Shaping an antibody Fv against a cupin domain-containing protein

The target, a cupin domain-containing protein from Alphaproteobacteria, has this sequence, which may be one domain of it: MPSIRTLRLLSIALDVPISYFFETSDPADVQRYIVRKNSRRLLRLTASGVVKEALTPEGKGQLELYELTLNPGASSGTDFLQHTGEKAGYILSGRLRLWLDNQAHLLEAGDSFRFPSIVPHMFDNPTQQPSRVIWVTTLRQTDSPAG

The starting antibody Fv has these heavy and light variable domains: VH: DVQLQESGPSLVKPSQTLSLTCSVTGDSVTSGLSSWIRKFPGNRLEYMGYVSSKGDADYNPSLKSRISITRDTSKNQYYLDLNSVTTEDTATYYCANGQLEYWGQGTLVTVSA VL: DIVLTQSPATLSVTPGNSVSLSCRASQSVRFFVHWYQQKSHESPRLLIKAAKTLNSGIPSRFSGSGSGTDFTLSINSVETEDFGMYFCQQDKRLLATFGGGTKLEIK

Residues are numbered sequentially along each chain, not by an antibody scheme. The site spans a set of strands and their neighboring loops. The strands display the target's charged Arg95, Arg97 and Glu108 alongside the hydrophobic Trp99 and Leu106, and one loop presents Pro126, Thr127 and Gln128. Heavy CDR-H2 faces Arg95 and Glu108, light CDR-L1 lies over Trp99, and light CDR-L3 reaches from Arg97 to the Pro126 loop.

All structures and binding effects here come from computation, and none is a measurement. Each variant is compared with the parent sequence, meaning the best design up to that point.

Q: What does light D91S do in CDR-L3?

A: It is expected to hurt badly. Light Asp91 forms a salt bridge with target Arg97 and also hydrogen-bonds to it through the backbone. With serine, no reliable complex is modelled. Serine has a backbone to offer but no negative charge, so the missing salt bridge is the likely cause.

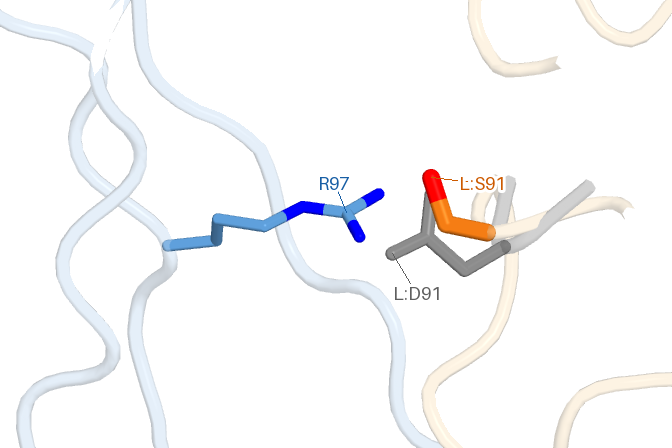
Light D91S beside target Arg97, with the old side chain gray, the new one orange and target residues blue. Each close-up shows one of several predicted models, with close polar atoms joined by dashes; the text follows the consensus of the predictions, so the two can differ.

Q: How does heavy S52Q fare in CDR-H2?

A: This change is expected to hurt a great deal. Heavy Ser52 only grazes target Arg95 and Glu108, yet the glutamine variant has no dependable placement on the target. Such faint contacts do not explain the loss, though there may be too little room for a longer side chain.

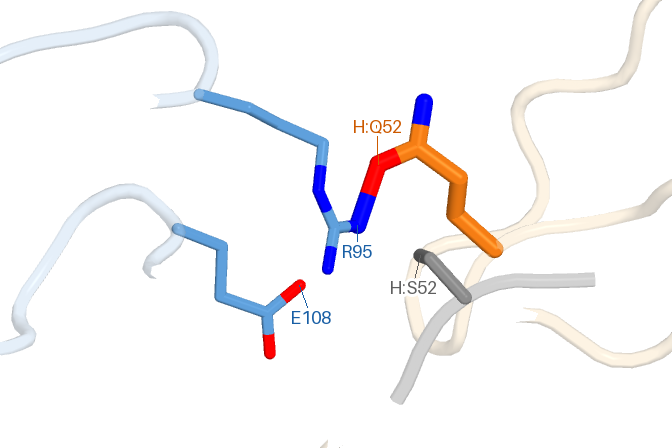
Heavy S52Q near target Arg95 and Glu108.

Q: What happens with light R93F in CDR-L3?

A: It is expected to help. Light Arg93 rests against target Pro126 and hydrogen-bonds to Gln128. Phenylalanine gives up that bond but spreads across target Pro72, Gly73, Pro126, Thr127 and Gln128. A flat ring plausibly suits the proline rings and exposed backbone of these loops. Elsewhere, light Phe32 gains contact with target Asp124, and light Lys49 loses its hydrogen bond to target Gln103. The change enters the parent sequence.

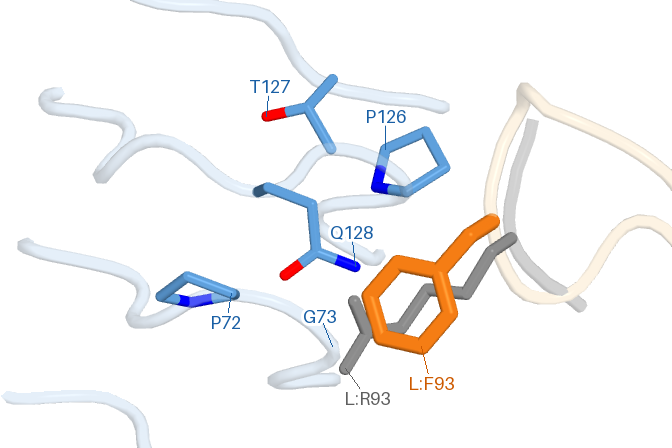
Light R93F among target Pro72, Gly73, Pro126, Thr127 and Gln128.

Q: What comes of heavy S52K/K54H together with light F32E?

A: The combination is expected to hurt severely. In the parent sequence, heavy Ser52 now hydrogen-bonds to target Glu108, and heavy Lys54 lies against the same residue. Light Phe32, in CDR-L1, covers target Arg97, Trp99 and Asp124. The variant yields no trustworthy complex. Lysine may crowd position 52, and glutamate puts a charge beside target Trp99 and Asp124, but the blame cannot be assigned to one change.

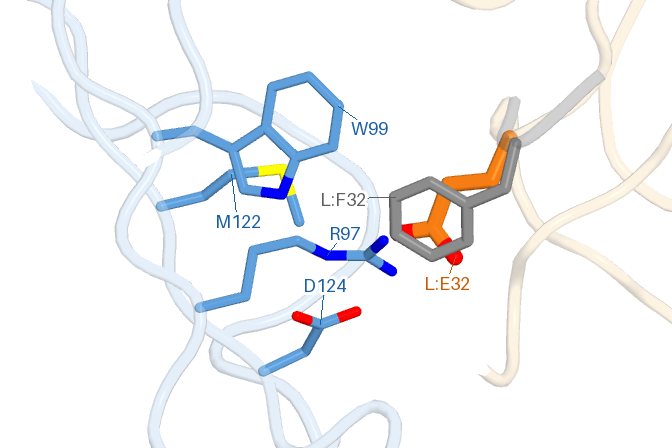
Light F32E with target Arg97, Trp99, Met122 and Asp124.

Q: And heavy K54L by itself?

A: Leucine here is expected to hurt. It leans on target Glu108 just as heavy Lys54 does, so the contacts alone do not account for the result. An acidic side chain probably prefers a polar neighbor, and leucine offers it neither a charge nor a hydrogen bond. Lysine stays.

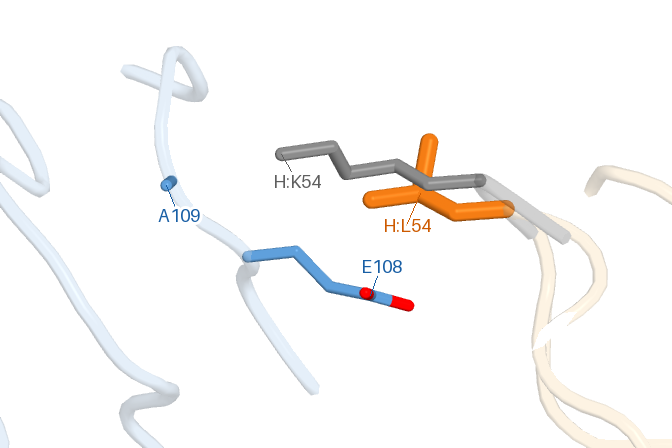
Heavy K54L next to target Glu108 and Ala109.

Q: How does the light chain take R30H/D91P/L94F?

A: Together these are expected to hurt greatly, and the Fv cannot be placed with confidence. In the parent sequence, light Arg30 hydrogen-bonds to the backbone of target Gly77, and light Asp91 pairs with target Arg97. Light Leu94 sits against target Leu106 and Pro126, with a backbone-to-backbone hydrogen bond to the proline. Removing the aspartate might be enough, given D91S, and proline also constrains the loop, but this variant does not separate the effects.

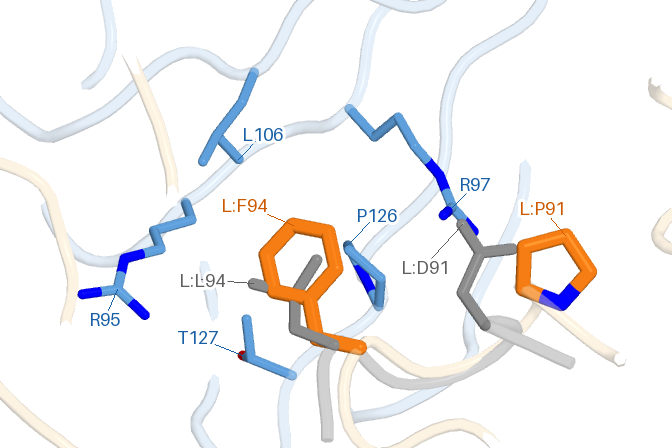
Light L94F and D91P with target Arg95, Arg97, Leu106, Pro126 and Thr127.

Q: What is the effect of heavy S52T/K54Q/D56E, all in CDR-H2?

A: This set is expected to help. Heavy Thr52 keeps serine's hydrogen bond to target Glu108 and adds packing against it. Where lysine only lay against Glu108, heavy Gln54 also bonds to it through its own backbone, and forms hydrogen bonds with target Asp111 and the backbone of Ala109. Heavy Asp56 held a like charge close to Glu108, whereas Glu56 merely brushes target Arg95 and Glu108. Light Phe32 loses its contact with target Asp124.

More hydrogen bonding and less repulsion could both contribute, so the credit belongs to the set. All three changes are carried forward.

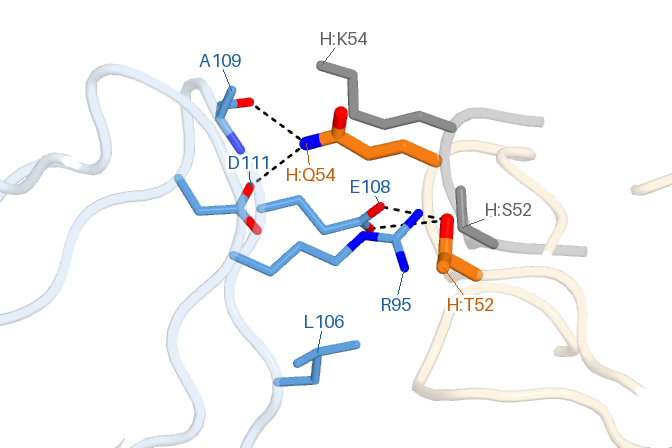
Heavy K54Q and S52T with target Arg95, Leu106, Glu108, Ala109 and Asp111.

Q: What does heavy Y50F do in the same loop?

A: The change is expected to hurt. Heavy Tyr50 hydrogen-bonds to target Arg95, while phenylalanine hardly reaches it. The two side chains differ only by a hydroxyl, which points to that bond as the useful feature. Tyrosine is retained.

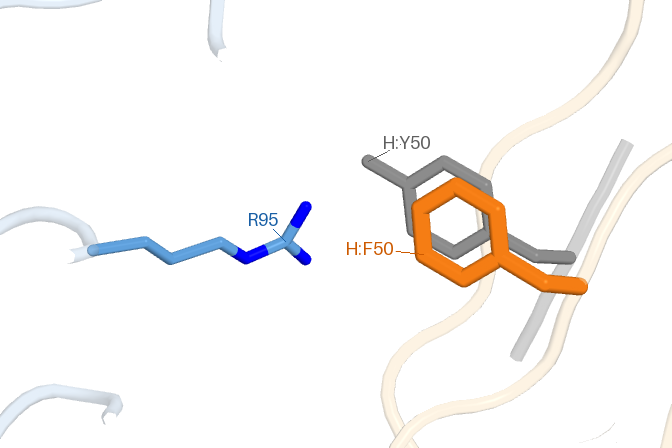
Heavy Y50F beside target Arg95.

Q: What if light F93R restores the starting residue?

A: That reversal is expected to hurt sharply. The ring's broad contact with the target's Pro72 and Pro126 loops is removed, and no convincing complex emerges. The direction agrees with R93F. The size is harder to explain, since arginine was accommodated in the starting design, although CDR-H2 has changed since then.

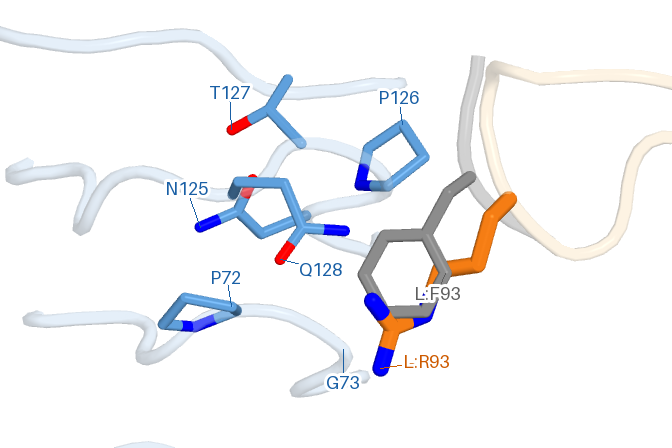
Light F93R with target Pro72, Gly73 and Asn125 through Gln128.

Q: How does light L94F behave on its own?

A: It is expected to hurt. Phenylalanine preserves leucine's packing on target Leu106 and Pro126 and the backbone bond to Pro126, and it also touches target Arg97. No lost contact explains the decline. The larger ring may fit less comfortably beside the arginine that light Asp91 engages, so added contact need not be a gain.

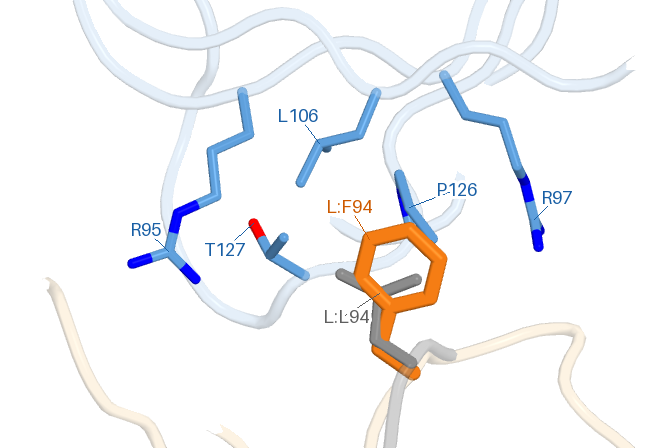
Light L94F with target Arg95, Arg97, Leu106, Pro126 and Thr127.

Q: What about light F32L in CDR-L1?

A: This variant is expected to help. Light Phe32 presses on target Arg97 and Trp99, while leucine keeps only the tryptophan contact. Nearby, light Arg30 trades its hydrogen bonds to target Ser75 and the Gly77 backbone for packing on Ser75 and a salt bridge with target Asp124, though it also comes close to the like charge of Arg97. The smaller hydrophobic side chain may leave room for this rearrangement while still covering Trp99. Leu32 joins the parent sequence.

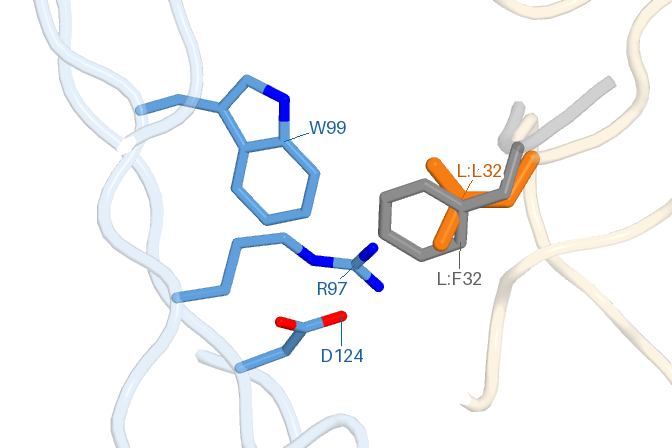
Light F32L with target Arg97, Trp99 and Asp124.

Q: What does heavy L33Y bring to CDR-H1?

A: It is expected to make little difference. Leucine and tyrosine both rest on target Leu106, and the hydroxyl finds no new partner. The position seems to tolerate either shape, and the parent sequence keeps leucine.

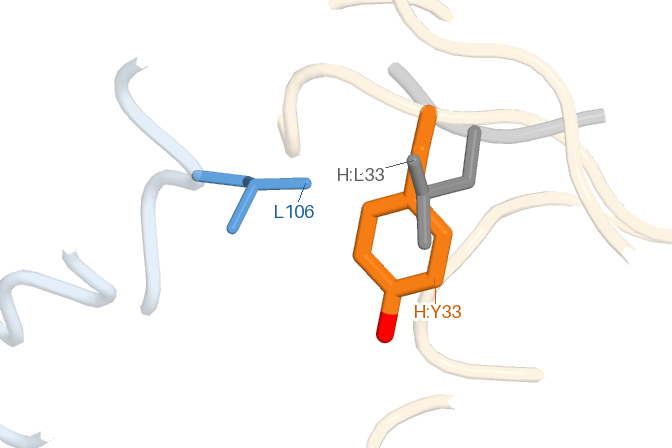
Heavy L33Y against target Leu106.

Q: Where does light L94R lead?

A: Arginine is expected to hurt substantially, leaving no credible bound arrangement. It replaces the leucine lying against target Leu106 and Pro126 with a long, positively charged side chain near target Arg97. Both its bulk and its charge could be unwelcome. Taken with L94F, this suggests a spot suited to a modest aliphatic residue.

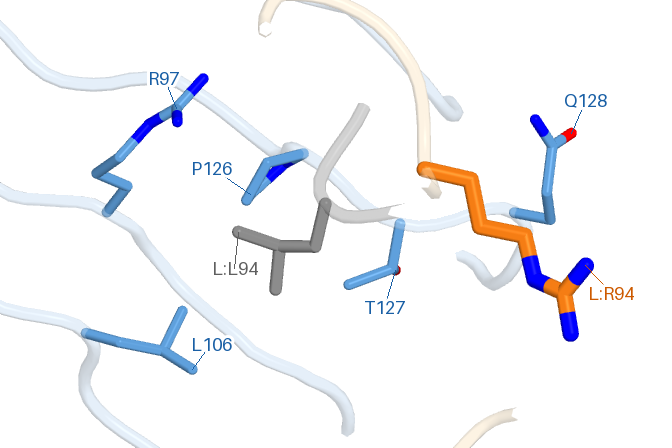
Light L94R laid onto the parent sequence's pose, with target Arg97, Leu106, Pro126, Thr127 and Gln128.

Q: What follows from heavy L33F/S53D combined with light F93I?

A: These changes are expected to hurt markedly. Heavy Phe33 still meets target Leu106, and heavy Asp53, like the serine before it, only skims target Glu108, although it brings a like charge. Light Ile93 makes just glancing contact with target Pro126 and Gln128, losing the ring's wide coverage.

Elsewhere, heavy Gln99 gains a hydrogen bond to the backbone of target Ala104. Light Lys92 loses its backbone bond to target Arg97, and light Arg30 moves off target Ser75 and away from Arg97. Losing the ring is a plausible cause, in keeping with F93R, but it is not isolated here. The parent sequence stands.

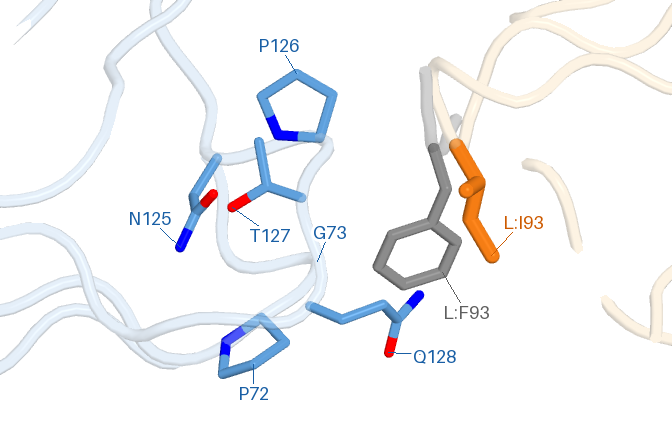
Light F93I with target Pro72, Gly73 and Asn125 through Gln128.

The best design overall carries heavy S52T/K54Q/D56E and light F32L/R93F. It is predicted to be far better than the start, and its interface is modelled with confidence.

Its sequence is: VH: DVQLQESGPSLVKPSQTLSLTCSVTGDSVTSGLSSWIRKFPGNRLEYMGYVTSQGEADYNPSLKSRISITRDTSKNQYYLDLNSVTTEDTATYYCANGQLEYWGQGTLVTVSA VL: DIVLTQSPATLSVTPGNSVSLSCRASQSVRFLVHWYQQKSHESPRLLIKAAKTLNSGIPSRFSGSGSGTDFTLSINSVETEDFGMYFCQQDKFLLATFGGGTKLEIK

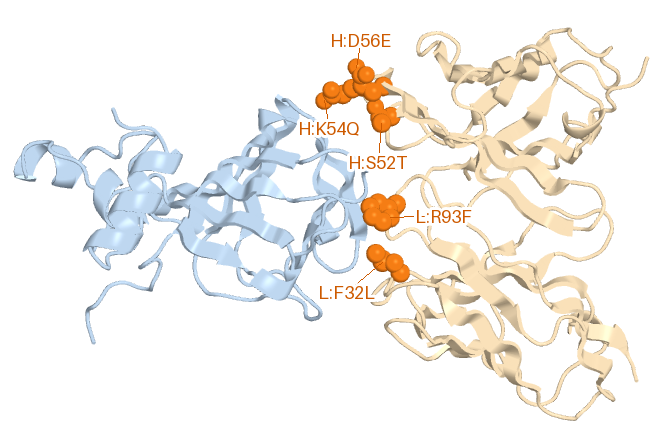
The whole final complex, with the target pale blue, the binder pale orange and side chains that differ from the start as orange spheres.

On the light chain, the predictions favor an acidic Asp91 paired with target Arg97, an aromatic Phe93 across the target's Pro72 and Pro126 loops, and Leu94 against target Leu106 and Pro126. They prefer leucine to phenylalanine at light 32, where it covers target Trp99 while light Arg30 reaches target Asp124.

On the heavy chain, they favor polar partners for the target's charges: the Tyr50 hydroxyl for Arg95, a small hydroxyl-bearing residue at 52 for Glu108, and a hydrogen-bonding residue at 54 for Glu108 and Asp111. Thr52, Gln54 and Glu56 are supported only as a set. Heavy 33 accepts leucine or tyrosine against target Leu106.

The predictions argue against removing the charge at light 91, the ring at light 93 or the hydroxyl at heavy 50. They also disfavor a long side chain at heavy 52, leucine at heavy 54, and a bulkier or positively charged residue at light 94.